Nanobody variants against a Bacillales 3'-5' exonuclease

The target was a 3'-5' exonuclease from Bacillales: MKIFNGKVVCPRCDGNGLVYKSKITNLDLIIYICDECEACWKDEKIRLENFQDLTTFLESKGLTYKDAQIHDLGYEWKS

The starting nanobody, numbered sequentially along the chain, was: QLQLVESGGGLVQPGGSLRLSCEASGFTVDSYIQYWYRQAPGKQRELVAFINRIGKTRYADSVKGRFTISRDNAKNTVYLQMNSLRPEDTAIYYCVTKDFRGLTVDSYWGKGTPVTVSS

Here is the predicted structure of the unmutated complex.
Amino acid sequence: MKIFNGKVVCPRCDGNGLVYKSKITNLDLIIYICDECEACWKDEKIRLENFQDLTTFLESKGLTYKDAQIHDLGYEWKS
Amino acid sequence: QLQLVESGGGLVQPGGSLRLSCEASGFTVDSYIQYWYRQAPGKQRELVAFINRIGKTRYADSVKGRFTISRDNAKNTVYLQMNSLRPEDTAIYYCVTKDFRGLTVDSYWGKGTPVTVSS
């Protein structure tokens, strides 16, 4: 897991994607999301083999992108 | 079928402001990630800003506090408000859309709009 300026670098995308912590309030679930490619993880183990696509994950929970109540908790969640 | 048309570039003095527009057709701007890239003569293209599908934004360090990316879904348009312009902001600015849903990343680029910051 790579850290840049105190922020976790996304292992999936070929850009400057950074992983931010969020809460999906209508699922009461903490999730970690790449701000560029929208790969997501259900825990702090941000590894290429463990990601899901955010859209696909939300659909598995019966939510669309617009129905999800995603609360942004910021980039500096790794201490 | 997917098209991006930039406008609003031009010549401006240091300290001035410009607003770039990018009108999209063939898709809705909130369905994909929208970017502004720029390329100065003799340099590599660089990311300026993006806005993702949920509206979260991020900026290159060199433009933070001076530039603002936004979108207007009713007009299907992405904007870049550029304030406190400096000569080093001189570049061709590109509107870009990326689709990460497939096996590969599909990128769609506008033709670019030139911005010159000079006294």
């Amino acid at each position: 897991m790579k850290i840049f300026n105190g922020k976790v670098v996304c292992p999936r995308c070929d850009g400057n994607g950074l992983v931010y912590k969020s809460k999906i309030t209508n699922l009461d679930l903490i999730i970690y999301i790449c701000d560029e490619c929208e790969a997501c993880w259900k825990d702090e183990k941000i590894r290429l083999e463990n990601f899901q696509d955010l859209t696909t994950f939300l659909e598995s929970k019966g939510l669309t992108y617009k129905d999800a109540q995603i609360h942004d908790l910021g980039y500096e969640w790794k201490s | 079928q997917l098209q991006l048309v930039e406008s609003g570039g031009g010549l401006v003095q240091p300290g001035g402001s410009l607003r770039l527009s990018c009108e999209a057709s063939g898709f809705t701007v909130d369905s994909y990630i929208q970017y502004w890239y720029r390329q100065a003569p003799g340099k590599q293209r660089e990311l300026v800003a993006f806005i993702n599908r949920i509206g979260k934004t991020r900026y290159a360090d060199s433009v933070k506090g001076r530039f603002t990316i936004s979108r207007d879904n009713a007009k299907n348009t992405v904007y870049l408000q550029m304030n406190s312009l400096r000569p080093e902001d001189t570049a061709i600015y590109y509107c870009v859309t990326k689709d990460f849903r497939g096996l590969t990343v599909d990128s769609y680029w506008g033709k670019g709009t030139p911005v010159t910051v000079s006294s």

All structures and outcomes described here were computed, and none has been verified by experiment.

Variant 1. R58K, in CDR2, scored level with the starting design and was not kept. Like the arginine, the lysine formed a salt bridge with target D35 and a hydrogen bond to the backbone of target N16. Packing against target L18 was lost, while binder F100 picked up target R12.

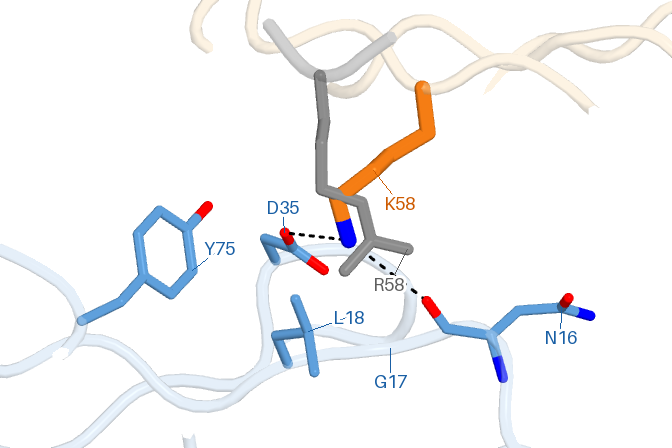
R58K near target N16, G17, L18, D35 and Y75, with the old side chain gray, the new one orange and target residues blue. Only one of the repeated predictions is pictured each time, with dashes for its possible hydrogen bonds; the text follows the consensus of the predictions, so the two can differ.

Variant 2. K98D, in CDR3, ranked far worse than the start. The lysine had only grazed target E36, yet the mutant could not be placed reliably on the target. So slight a contact hardly explains the loss, though a carboxylate near E36 may have been repelled.

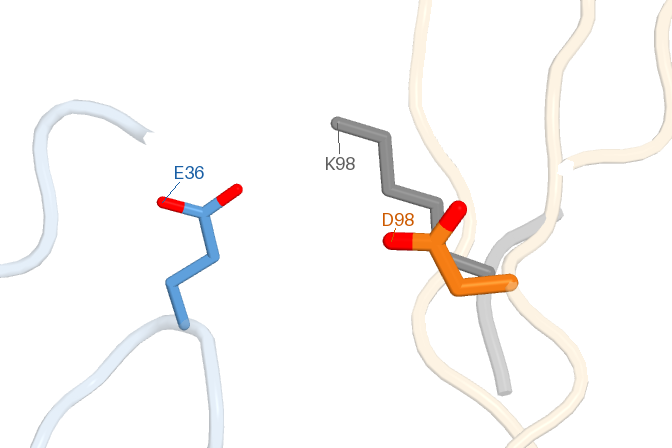
K98D overlaid on the earlier pose, with target E36.

Variant 3. R53E, in CDR2, was computed to be highly unfavorable. The arginine had made a salt bridge and a backbone hydrogen bond with target E38, hydrogen-bonded to target T55 and rested against target Y65. The glutamate gave no dependable binding mode, probably because it set one acid against another.

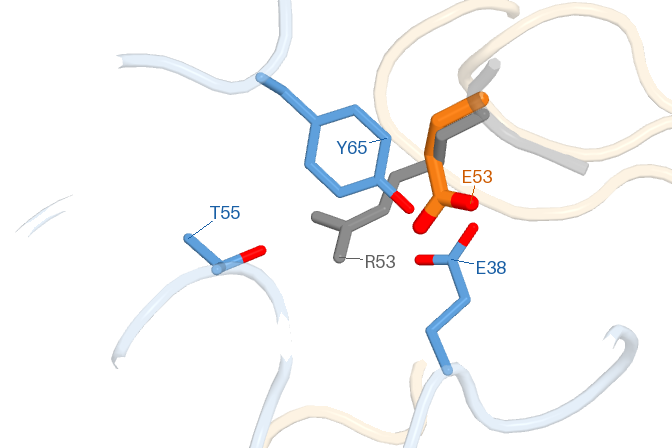
R53E overlaid on the earlier pose, with target E38, T55 and Y65.

Variant 4. With F100Y, in CDR3, predicted binding was much stronger, making this the best design so far. The phenylalanine had lain against target E36 and C37. The tyrosine kept C37, reached target R12 and C13, and hydrogen-bonded to E36. Binder N52 also engaged target E38, and binder I54 met target I33, so the gain may reflect better seating across the interface.

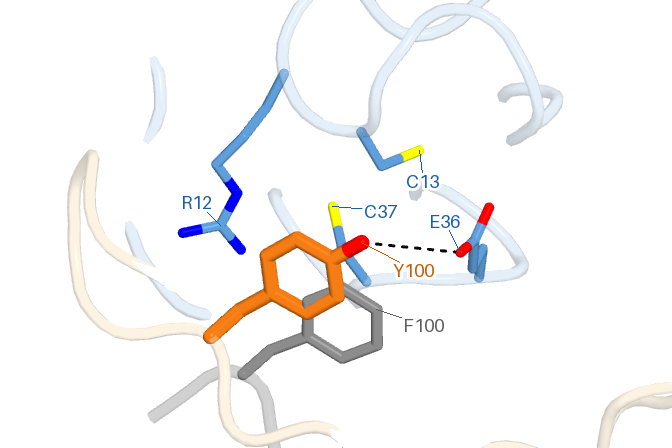
F100Y with target R12, C13, E36 and C37.

Variant 5. Y35K, in CDR1, scored far below the best design so far. A hydrogen bond to target E36 became a salt bridge, but binder I54 lost its packing on target I33 and E38, and binder R53 its hydrogen bond to target Y65. Charge pairing apparently could not replace the fit of the ring.

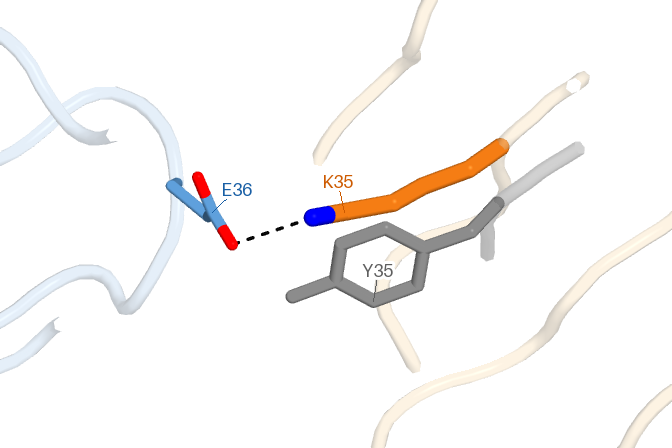
Y35K with target E36.

Variant 6. N52F, in CDR2, was far inferior by the score. The asparagine had fitted against target D35 and E38, hydrogen-bonding to the D35 backbone and to E38. Phenylalanine left the binding geometry uncertain, plausibly because it is too bulky for this polar spot and its ring cannot make those bonds.

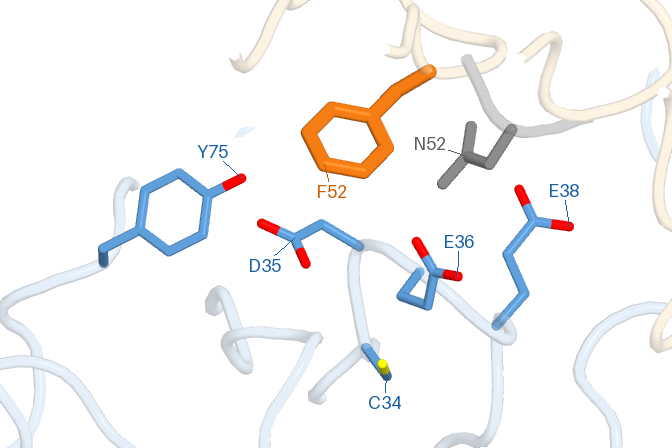
N52F with target C34, D35, E36, E38 and Y75.

Variant 7. I33A, in the binder's CDR1, ranked worse. The isoleucine had packed against target E36, which the alanine scarcely reached, and binder I54 lost its packing on target I33 and E38. A new salt bridge from binder K98 to E36 did not compensate, suggesting that bulk here helps support the interface.

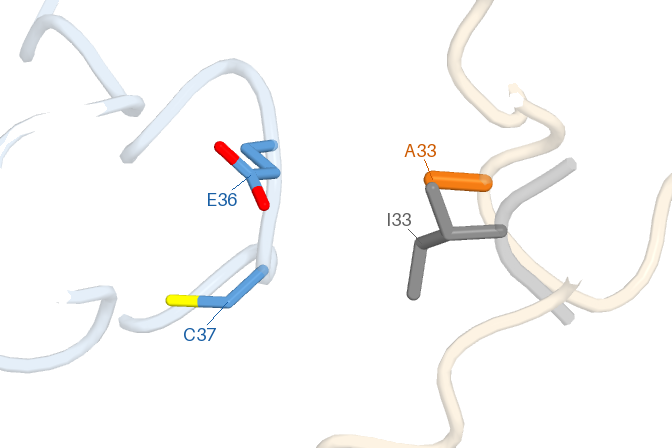
Binder I33A with target E36 and C37.

Variant 8. R58Y made predicted binding much weaker. The tyrosine hydrogen-bonded to target N16 but gave up the salt bridge with target D35 and the contact with target L18. Binder N52 and R53 also lost hydrogen bonds to target E38. Removing the positive charge beside D35 was the likely cause.

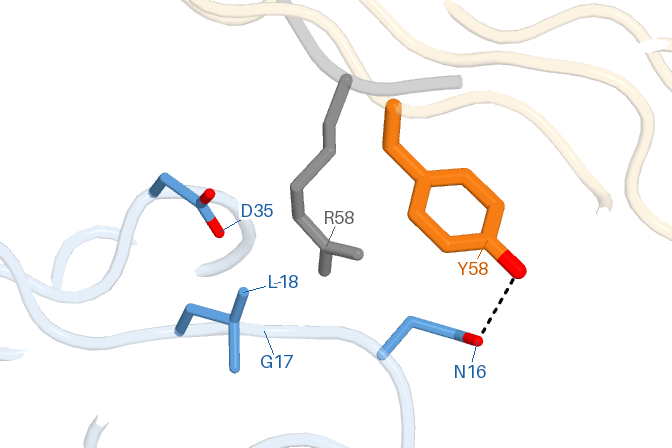
R58Y with target N16, G17, L18 and D35.

Variant 9. R58K, now on the F100Y background, scored above the best design so far and was carried forward. The lysine again held target D35 and the N16 backbone while releasing L18. Binder I33 gained target C37, and binder Y100 lost its hydrogen bond to target E36. These contacts do not clearly explain the gain, but the contrast with variant 1 suggests that a mutation's value depends on its background.

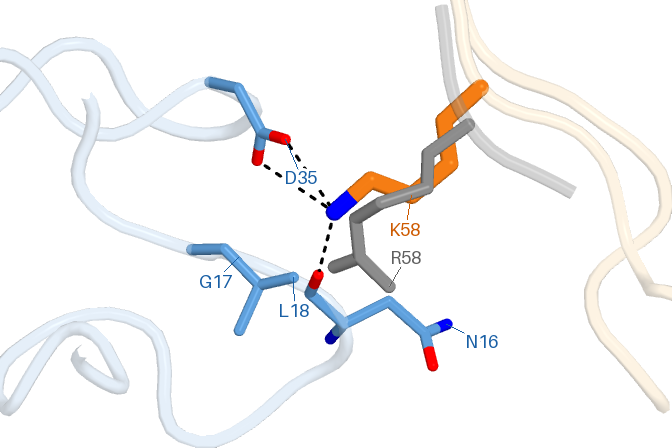
R58K with target N16, G17, L18 and D35.

Variant 10. R53Y ranked far worse than the new best design so far. The arginine had provided a salt bridge to target E38 and hydrogen bonds to target T55 and Y65. No trustworthy complex emerged with tyrosine, whose rigid, neutral ring presumably could not serve the same partners.

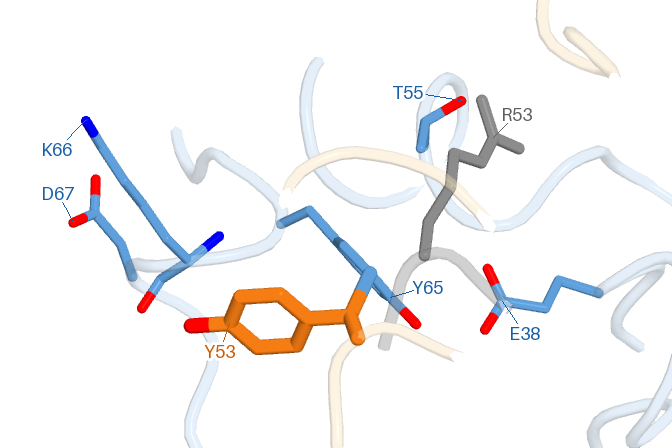
R53Y with target E38, T55, Y65, K66 and D67.

Variant 11. L103W, in CDR3, was computed to be unfavorable. Both side chains lay against target L48 and F51, so the contacts leave the drop unexplained. The indole may simply have been too large to sit well on this hydrophobic patch.

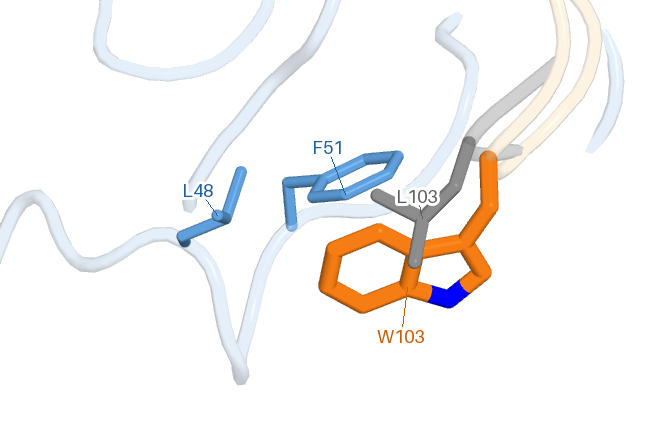
L103W with target L48 and F51.

Variant 12. G102Q, in CDR3, was inferior by the score. The glycine backbone had hydrogen-bonded to target R12 and D53, whereas glutamine kept only the bond to R12, and neighboring binder L103 slipped off target L48. Glycine probably permits a loop shape that a side chain disturbs.

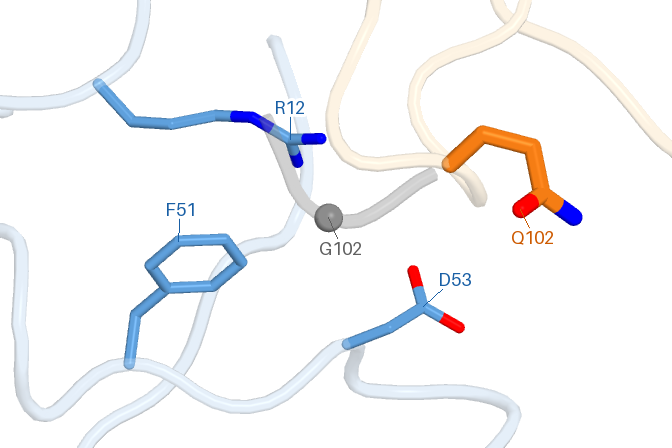
G102Q with target R12, F51 and D53.

Variant 13. R101Y, in CDR3, left the ranking essentially unchanged and was not adopted. Arginine and tyrosine alike only brushed target R12 and D53, consistent with a side chain that contributes little to the interface.

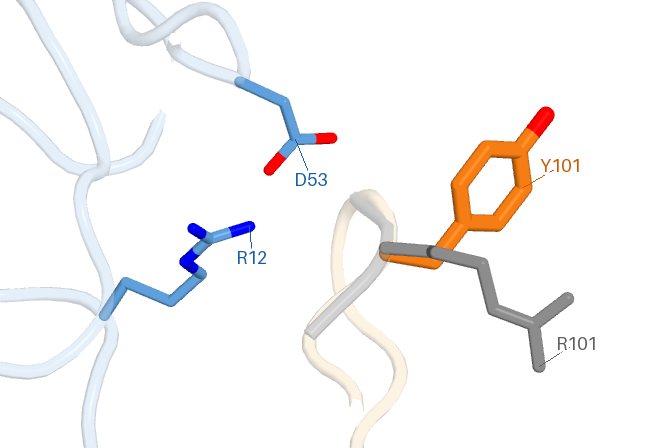
R101Y with target R12 and D53.

Variant 14. L103Y scored about the same as the best design so far, so leucine stayed. The tyrosine preserved the packing on target L48 and F51 and added a hydrogen bond to the L48 backbone. That bond may only have repaid the cost of taking the hydroxyl out of water.

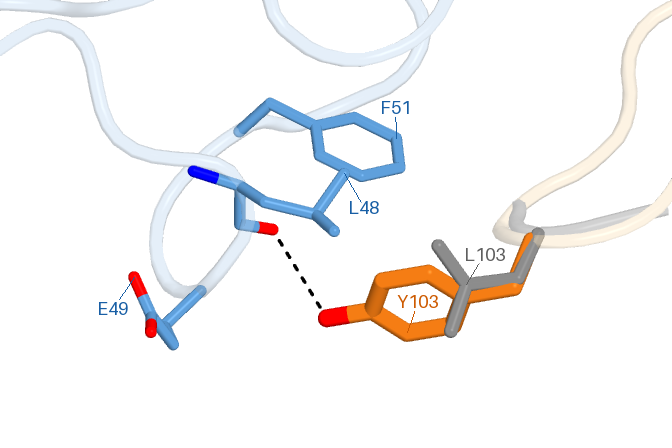
L103Y with target L48, E49 and F51.

Variant 15. I54L, in the binder's CDR2, was computed to be favorable and became part of the best design so far. Both isomers packed against target I33, E38, L54, Y65 and I70 and made a backbone hydrogen bond to E38. No new contact explains the gain, and binder R53 even lost its salt bridge to E38. Leucine's branching may better suit this largely hydrophobic surface.

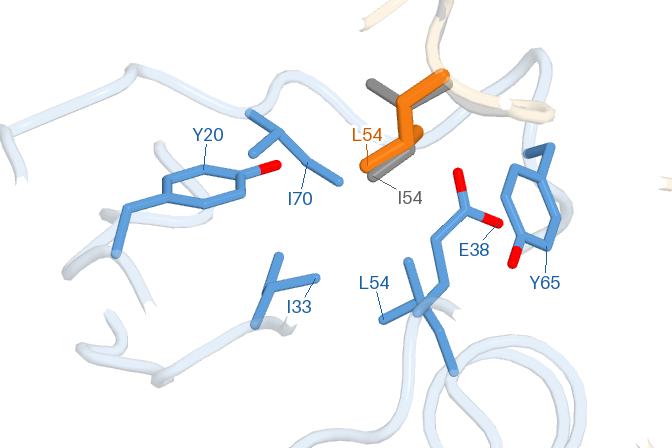
Binder I54L with target Y20, I33, E38, L54, Y65 and I70.

Variant 16. R53Y, repeated with I54L in place, again scored far below the best design so far. The tyrosine retained the backbone hydrogen bond to target E38 and the packing on target Y65, but lost the hydrogen bond to target T55. Arginine thus seemed to matter even without its salt bridge.

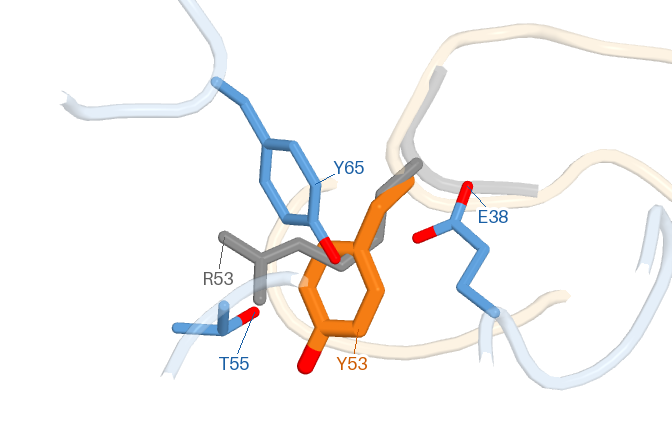
R53Y with target E38, T55 and Y65.

Variant 17. For R53M, predicted binding was much weaker. Methionine packed against target E38 and Y65 and kept the backbone bond, but it too lacked the bond to target T55. Since a flexible chain also fared badly, the position probably needs arginine's hydrogen-bond donors, its charge near an acidic surface, or both.

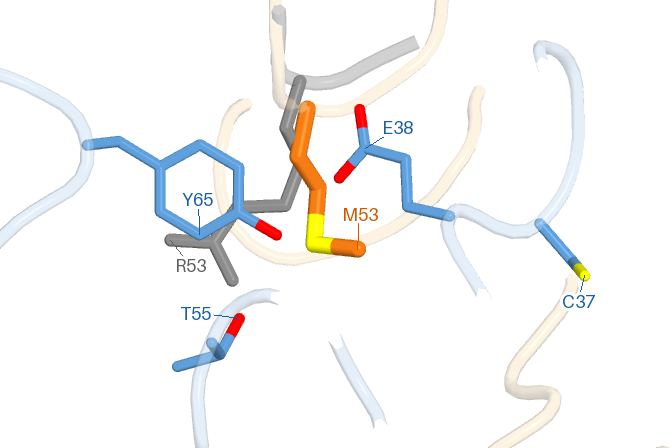
R53M with target C37, E38, T55 and Y65.

Variant 18. K56Y, in CDR2, ranked far worse. Contact with target Y20 survived, but the salt bridge to target D72 became a hydrogen bond. In CDR3, binder Y100, G102 and L103 lost contacts with target C13, D53 and L48, respectively. The charge pair may help set the orientation of the whole nanobody.

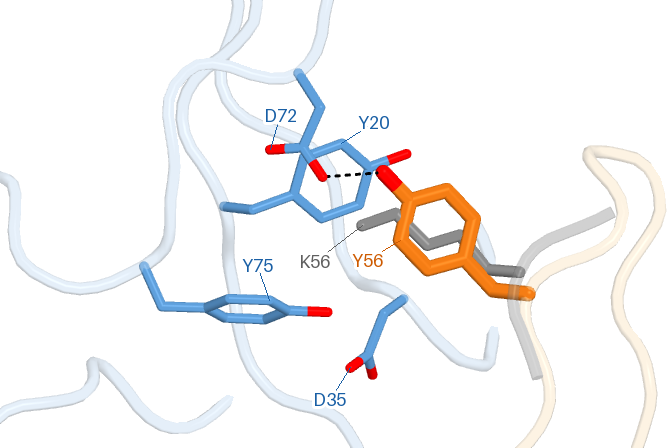
K56Y with target Y20, D35, D72 and Y75.

Variant 19. L103K was far inferior by the score. Where leucine had covered target L48 and F51, lysine found no lasting partner, and binder G102 lost its backbone hydrogen bonds to target R12 and D53. A charge on this hydrophobic patch likely loosened that stretch of the loop.

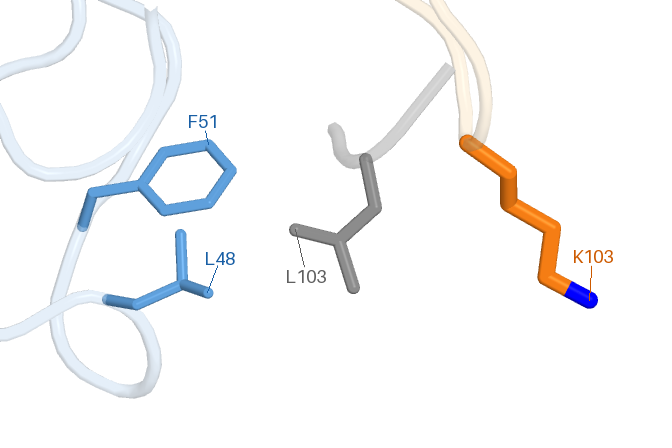
L103K with target L48 and F51.

The best design overall carried I54L, R58K and F100Y, and ranked far better than the start, with a confidently predicted interface: QLQLVESGGGLVQPGGSLRLSCEASGFTVDSYIQYWYRQAPGKQRELVAFINRLGKTKYADSVKGRFTISRDNAKNTVYLQMNSLRPEDTAIYYCVTKDYRGLTVDSYWGKGTPVTVSS

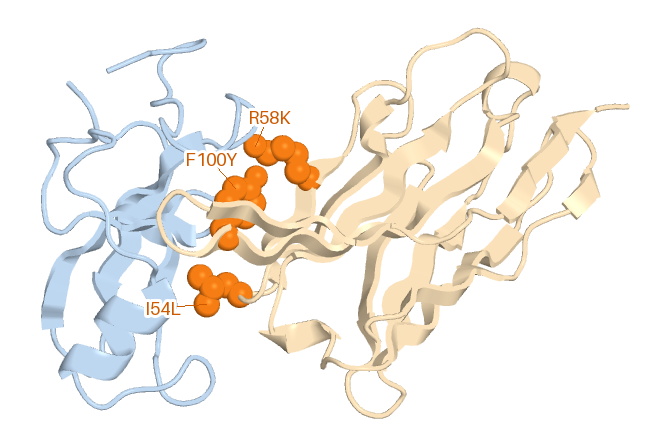
The final complex, with the target pale blue, the binder pale orange and the side chains from I54L, R58K and F100Y as orange spheres.

The predictions favor a binder that meets this target's acidic residues with positive and polar side chains, chiefly from CDR2. That means binder K56 against target D72, binder K58 against target D35, and binder R53 beside target E38 and T55. The small, polar binder N52 bonds to target D35 and E38, while binder Y35 and F50 lay their rings against target E36.

They also favor well-fitted packing: leucine at binder position 54 against target I33, L54, Y65 and I70, tyrosine at 100 against target R12, C13 and C37, and isoleucine over alanine at binder position 33. Glycine suits binder position 102, leucine or tyrosine at 103 covers target L48 and F51, and 101 accepts either arginine or tyrosine.

On the binder, the predictions argue against acids at 53 or 98, neutral replacements at 53, 56 or 58, added bulk at 52 or 102, lysine at 35 or 103, and tryptophan at 103.